Side-chain substitutions in a minibinder against a bacterial ParE-like toxin domain

The target was a bacterial ParE-like toxin domain-containing protein, with this sequence: MKSETTEKFRLLFAAAPKDCQIRIRGAYRLWKKNPLHPSLRFKKVHPCLPIYSARVDLDWRAVGILEESTLIWFWVGPHQQYEALLKLLLNR

The starting design was a helical minibinder of 69 residues: EEEEEEEEYEEFEAFMRGKNEKNASPSLIALARIARSYVSKNPSRSNSPDVLLFLSIILDLRAFYARRR

Here is the predicted structure of the unmutated complex.
Amino acid sequence: MKSETTEKFRLLFAAAPKDCQIRIRGAYRLWKKNPLHPSLRFKKVHPCLPIYSARVDLDWRAVGILEESTLIWFWVGPHQQYEALLKLLLNR
Amino acid sequence: EEEEEEEEYEEFEAFMRGKNEKNASPSLIALARIARSYVSKNPSRSNSPDVLLFLSIILDLRAFYARRR
Repeated sequence: MKSETTEKFRLLFAAAPKDCQIRIRGAYRLWKKNPLHPSLRFKKVHPCLPIYSARVDLDWRAVGILEESTLIWFWVGPHQQYEALLKLLLNR
Repeated sequence: EEEEEEEEYEEFEAFMRGKNEKNASPSLIALARIARSYVSKNPSRSNSPDVLLFLSIILDLRAFYARRR
């Protein structure tokens, strides 16, 4: 599975604490080797749209959208903001 | 900051009206419709940080898709 990042994703990454940046890079490398690795909890989070999330660590998540066999990572951040994003995506 | 937020709103609305300009992927169109539906049903929350973030994500994806073409 190919992957790309958006400008917004890269800005969010740069704003993250340095130890989170290390973990995001580590999660990305693991995802590239095996997207099904259990620690990533890589899963579809919208019933109709091909939107996926991956676990970076206990608190941080990354979200992407699958287009033509390419996962486009568009967001990364802490779980509170992740939950708010999911509420909007699910129209709740 | 406040000017950027108003610009994002106006750019989002222009995107919704100019669909034939650069037909985005079906997923992007669906995301834009979700945002429009939420803002329409929750006008008092249309300026909330969560909604503005969501709109900025949609515009970011639109720019990403435009660069691929």

The site included a nonpolar surface formed by target Leu49, Ile65, Ile72, Phe74, Trp75, Leu85, Leu88 and Leu89, bordered by the polar Glu4, Thr6, Lys8 and Glu67. The binder met it with its second and third helices. All structures and outcomes reported here came from structure prediction, and binding was never measured. Each step introduced substitutions into the binder and was compared with the best design so far.

Step 1 combined S27W, L53E, F54M and S56W, and predicted binding was weaker. Binder Trp27 lay against target Ile65, but the hydrogen bonds from Ser27 and Ser25 to target Glu67 were gone. Trp56 replaced a hydrogen bond to target Lys8 with packing. Glu53 formed a salt bridge with that lysine and a hydrogen bond to target Trp75, while Met54 still reached target Leu88 and Leu89. The lost hydrogen bonds may have outweighed the gains, although no single substitution could be blamed.

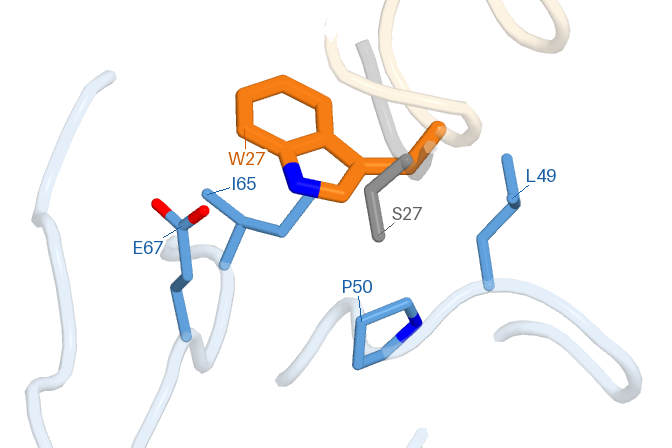
S27W near target Leu49, Pro50, Ile65 and Glu67, with the old side chain in gray, the new one in orange and target residues in blue. In every panel, a dashed line is a polar contact in that particular model; the discussion ignores those that don't recur across predictions.

In step 2, S56K with I57Q was predicted to be severely damaging, and the binder could not be placed reliably. Binder Ser56 had hydrogen-bonded to target Lys8, and Ile57 had rested on target Phe74, Trp75 and Leu85. A lysine facing another lysine and an amide in a nonpolar patch were both plausible causes.

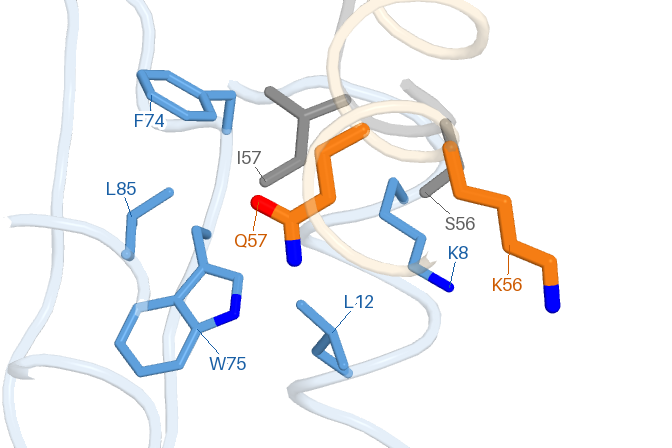
I57Q and S56K with target Lys8, Phe74, Trp75 and Leu85.

Step 3 tested I57Y alone, which underperformed in silico and again left the binding mode uncertain. Tyrosine retains much nonpolar surface, so the result suggested that shape also mattered: its long, flat ring may not fit where isoleucine did, among target Phe74, Trp75 and Leu85.

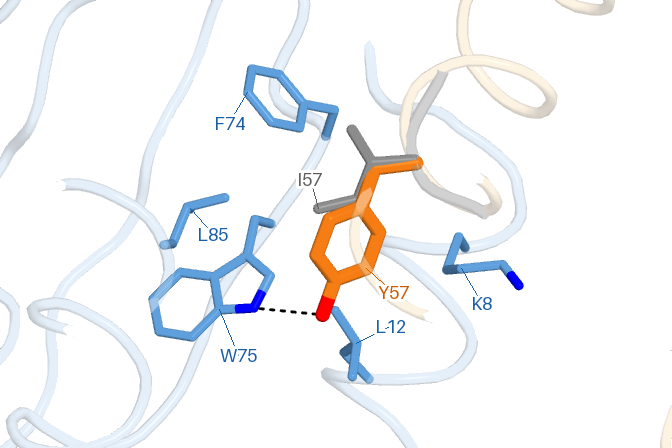
I57Y with target Lys8, Phe74, Trp75 and Leu85.

F54A, in step 4, weakened predicted binding. The binder's phenylalanine had covered target Leu88 and Leu89, and no dependable arrangement was found without it. A methyl group was probably too short to bury these leucines.

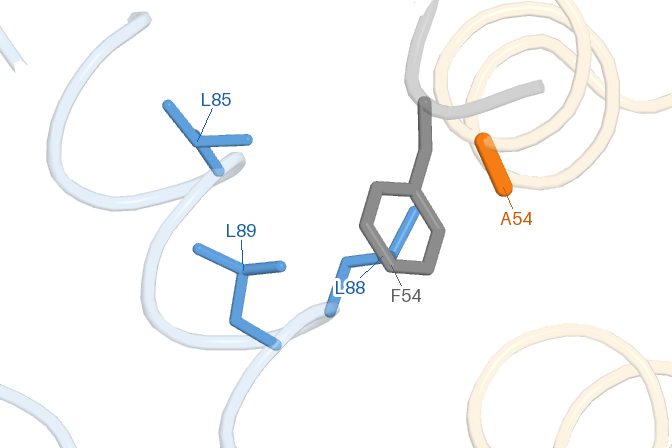
F54A beside target Leu85, Leu88 and Leu89.

Step 5 paired L61Y with F64Y and underperformed by a wide margin, yielding no trustworthy complex. Binder Leu61 had contacted target Phe74, and Phe64 had lain across target Glu4, Thr6 and Ile72. Added bulk or a buried hydroxyl without a partner could have disturbed either position.

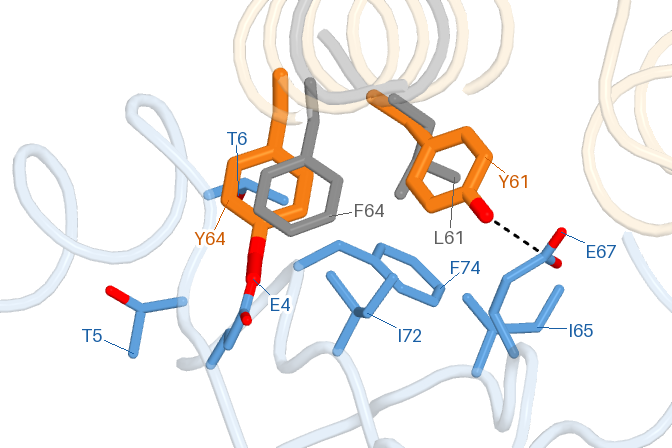
F64Y and L61Y with target Glu4, Thr6, Ile65, Ile72 and Phe74.

With D60W in step 6, predicted binding was much weaker, and the placement of the binder became uncertain. Binder Asp60 had hydrogen-bonded to target Thr6 and to the backbone of Lys8. A small carboxylate can accept such bonds close to the main chain, whereas a bulky indole presumably could neither replace them nor fit.

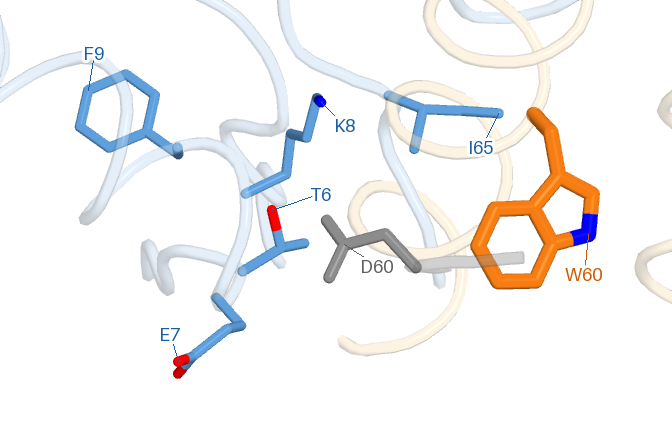
D60W, laid onto the earlier design's pose, with target Thr6, Glu7 and Lys8.

Step 7 introduced Y38V, which was predicted to be tolerated. Like the tyrosine, binder Val38 touched target Leu88. It also reached target Asn91, which gained a hydrogen bond from binder Ser37. An aromatic ring therefore seemed unnecessary here, but the variant offered no clear gain, and the starting design remained the best so far.

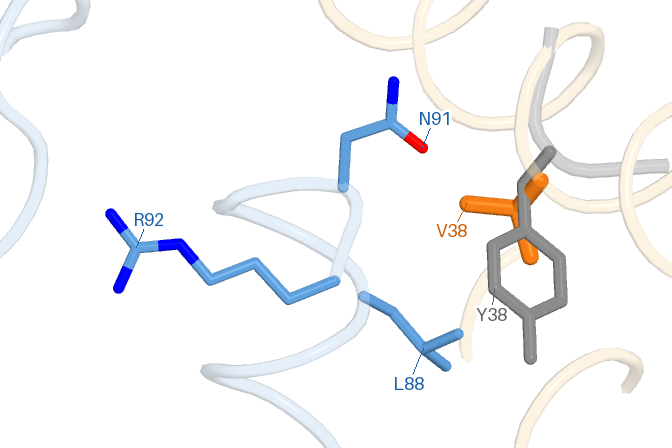
Y38V near target Leu88, Asn91 and Arg92.

In step 8, S27T outperformed the starting design in silico and was carried forward. Binder Thr27 gave up the serine's hydrogen bond to target Glu67 and settled against target Ile65, as did binder Leu61. Packing between binder Leu31 and target Leu49, and between binder Asp60 and target Thr6, was lost. The added methyl group may have suited the nonpolar surface while, unlike the tryptophan variant of step 1, leaving the bond from binder Ser25 to Glu67 intact.

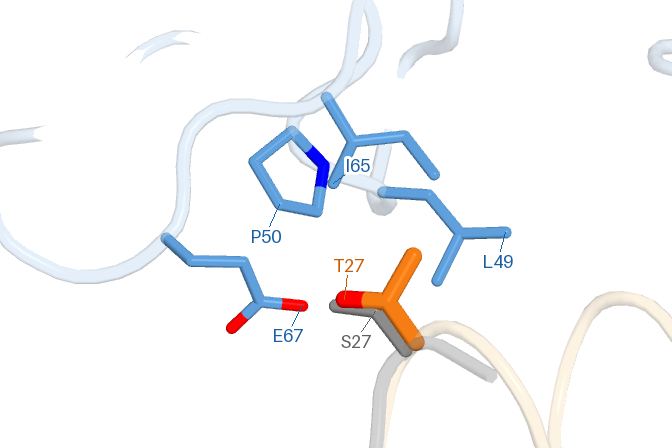
S27T near target Leu49, Pro50, Ile65 and Glu67.

Step 9 added L31I and L53E, a pair predicted to be advantageous, and both were kept. Binder Leu31 had only grazed its target neighbors, whereas Ile31 fitted against target Ile51 and Leu89. Glu53 traded the leucine's contact with target Gln81 for a salt bridge to Lys8 and a hydrogen bond to Trp75, and binder Thr27 now also met target Pro50. Closer packing and charge pairing could both have contributed. Glu53 had made the same bonds in step 1, so they were evidently no guarantee of improvement.

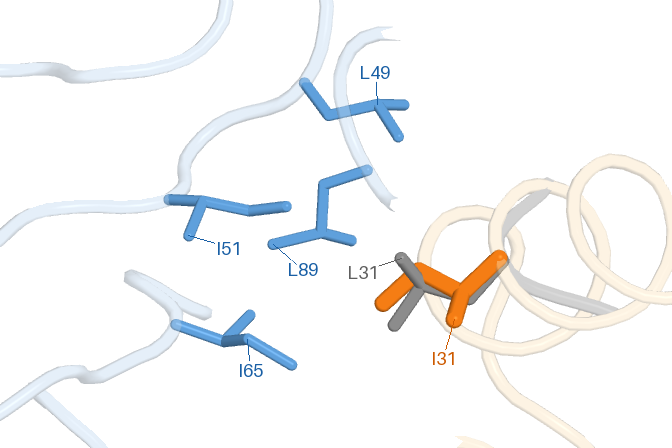
L31I among target Leu49, Ile51, Ile65 and Leu89.

I34V and D60W, combined in step 10, were predicted to be highly damaging, and no reliable complex emerged. Binder Ile34 had made only marginal contacts, while Asp60 had bonded to target Thr6 and the backbone of Glu7 and Lys8. D60W had been damaging by itself in step 6, making it the likelier cause.

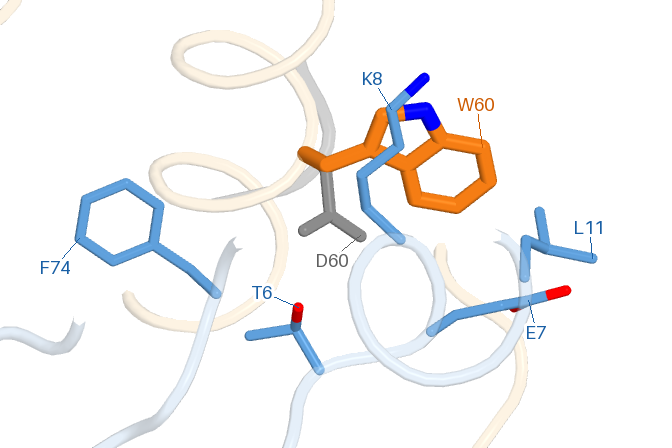
D60W with target Thr6, Glu7, Lys8 and Phe74.

Step 11, I57H with F64M, gave far weaker predicted binding and an unresolved binding mode. Binder Ile57 had been enclosed by target Lys8, Phe74, Trp75 and Leu85, and Phe64 had spanned target Glu4, Thr6 and Ile72. A polar imidazole and a flexible methionine may each have filled these spaces poorly, but their effects were not separated.

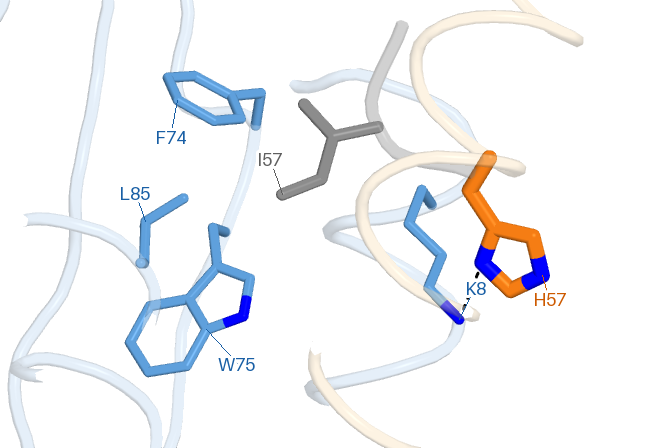
I57H with target Lys8, Phe74, Trp75 and Leu85.

S40R made no appreciable difference in silico in step 12 and was not retained. Neither side chain at binder position 40 made a persistent contact with the target. The bond from binder Asp60 to the backbone of target Glu7 disappeared without evident cost.

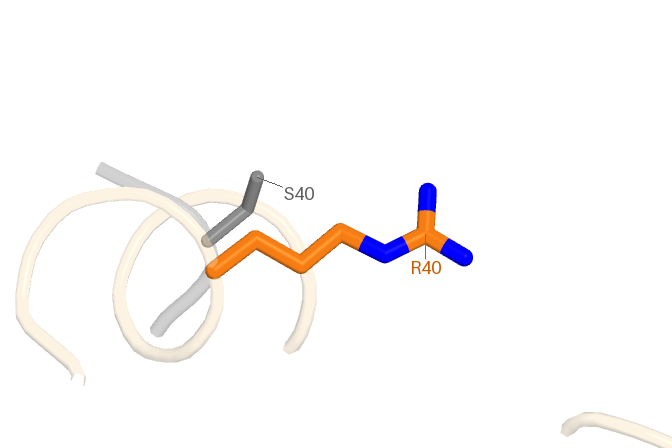
S40R, with no target residue close enough to be drawn.

In step 13, E53L with F64R underperformed heavily in silico. Binder Leu53 lost the glutamate's bonds to target Lys8 and Trp75 and only brushed those residues. Arg64 formed a salt bridge with target Glu4 and a hydrogen bond to the Thr5 backbone, but it left Thr6 and Ile72 and approached the like-charged Arg10. The binder shifted, and its Arg68 lost a salt bridge to Glu4. The new polar contacts apparently did not repay these losses.

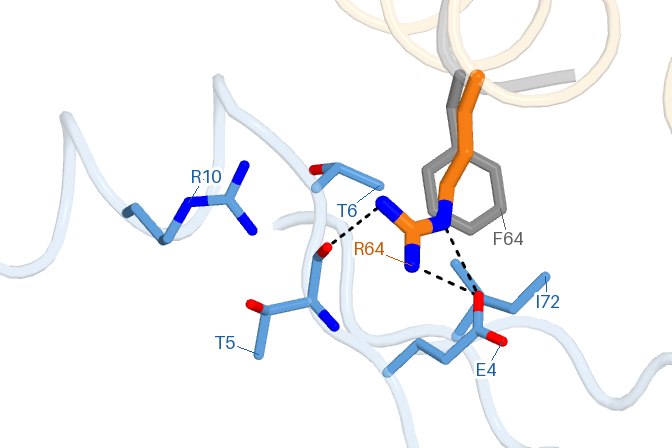
F64R with target Glu4, Thr5, Thr6, Arg10 and Ile72.

Step 14 brought in N42H and F54L, which together were predicted to be tolerated and were not kept. Binder position 42 had no lasting target contact before or after. Leu54 held on to target Leu88 but lost Leu85 and Leu89, and binder Asp60 regained packing against target Thr6. Set beside F54A, this suggested that a sizeable nonpolar side chain could suffice at position 54 without being aromatic.

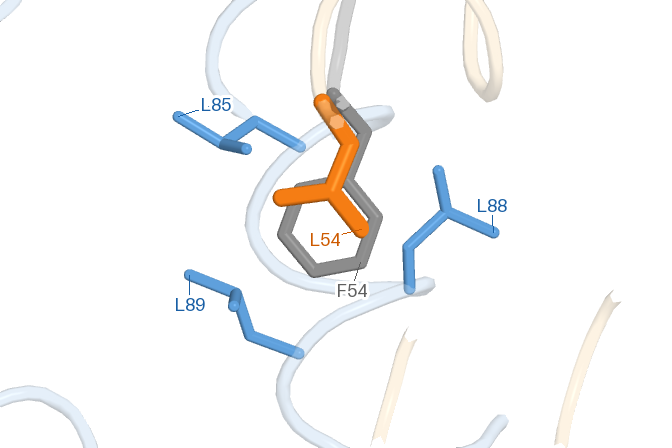
F54L beside target Leu85, Leu88 and Leu89.

Predicted binding fell sharply with D60R and R67F in step 15, and the binder had no well-defined position. Binder Arg67 had made no stable target contact. Replacing Asp60, however, removed the acceptor for target Thr6 and the neighboring backbone and introduced a positive charge near target Lys8. That was the more probable cause, in keeping with both D60W variants.

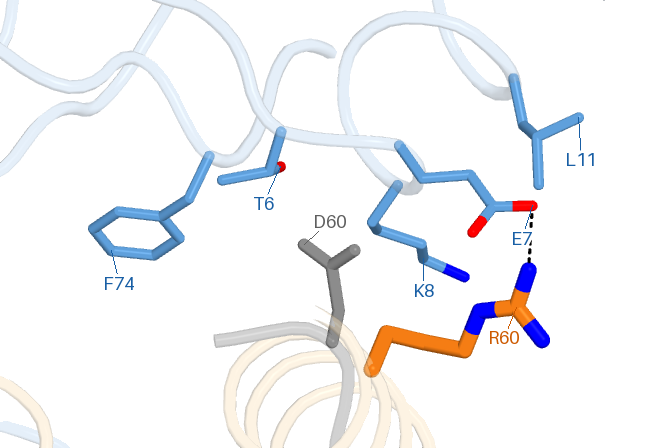
D60R with target Thr6, Glu7, Lys8 and Phe74.

Step 16 combined E1G, E21Q, Y38H and R45E. The variant outperformed the best design so far in silico, and all four substitutions were carried forward. Binder His38 contacted target Leu88 just as the tyrosine had, Gln21 came only fleetingly near target Glu4, and positions 1 and 45 formed no consistent target contacts. The contacts did not explain the gain, and no substitution could be credited individually.

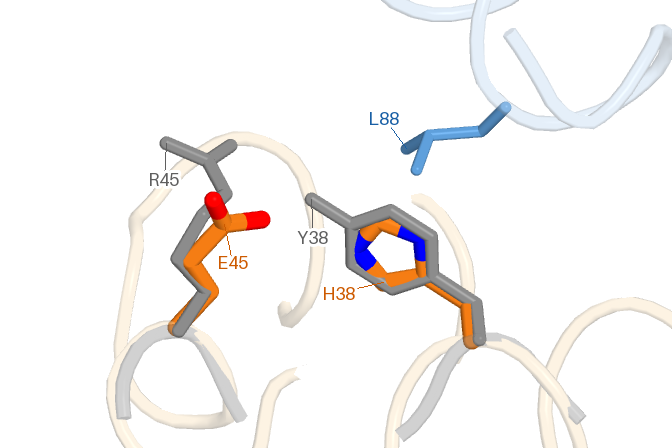
Y38H and R45E, with target Leu88.

F15Y, in step 17, was predicted to be neutral and was not adopted. Binder Phe15 had touched target Ser3 and made a backbone hydrogen bond to Thr5, whereas Tyr15 had no steady partner on the target. These first-helix contacts therefore seemed to contribute little.

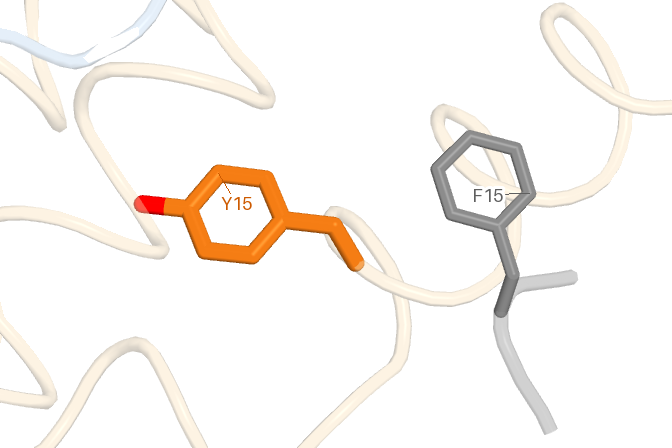
F15Y, with the old binder laid onto the new pose and no target residue close enough to be drawn.

Step 18 tested F64L alone, and predicted binding was far weaker. Binder Leu64 still met target Ile72 but no longer reached Glu4 or Thr6, and new packing between binder Glu53 and target Lys8 did not compensate. The broad phenyl ring appeared necessary to span this surface, consistent with the poor results of the variants containing methionine or arginine here. The tyrosine variant hinted that even an added hydroxyl might be unwelcome.

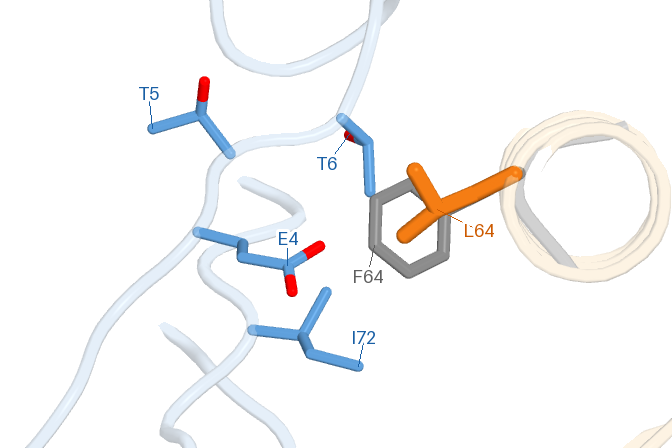
F64L with target Glu4, Thr5, Thr6 and Ile72.

In step 19, I57A was predicted to be strongly damaging. Binder Ala57 kept contact with target Phe74 but lost Lys8, Trp75 and Leu85. The binder shifted and picked up contacts elsewhere, while its Glu53 lost the bonds to Lys8 and Trp75. With the glutamine, tyrosine and histidine variants, this suggested that the pocket needed both the size and the aliphatic character of isoleucine.

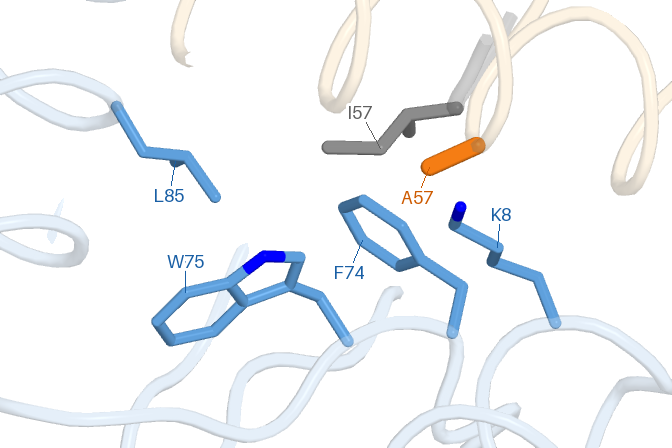
I57A with target Lys8, Phe74, Trp75 and Leu85.

The best design overall came from step 16 and carried E1G, E21Q, S27T, L31I, Y38H, R45E and L53E. It far outperformed the starting design in silico, and its interface was predicted with confidence. Its sequence was: GEEEEEEEYEEFEAFMRGKNQKNASPTLIAIARIARSHVSKNPSESNSPDVLEFLSIILDLRAFYARRR

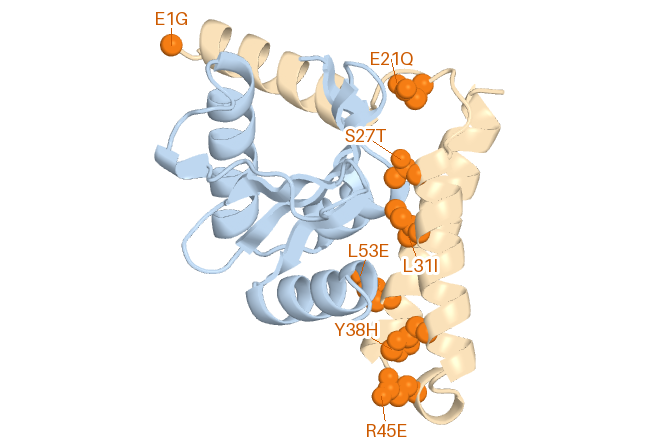
The final complex, with the target in pale blue, the binder in pale orange and the side chains that differ from the start as orange spheres.

Taken together, the predictions favored an interface carried by the binder's third helix: isoleucine at 57 against target Phe74, Trp75 and Leu85, aspartate at 60 bonding to target Thr6 and the Lys8 backbone, and phenylalanine at 64 across target Glu4, Thr6 and Ile72. Position 54 called for a sizeable nonpolar residue, phenylalanine or leucine, over target Leu88. Around this core, the predictions favored threonine at 27 against target Ile65 and, as a pair, isoleucine at 31 against target Ile51 and Leu89 with glutamate at 53 facing target Lys8 and Trp75. Binder positions 15, 38, 40 and 42 accepted the changes tried. The predictions disfavored alanine at 54, smaller, bulkier or polar residues at 57, large or positively charged residues at 60, and giving up the phenyl ring at 64, even in exchange for a salt bridge.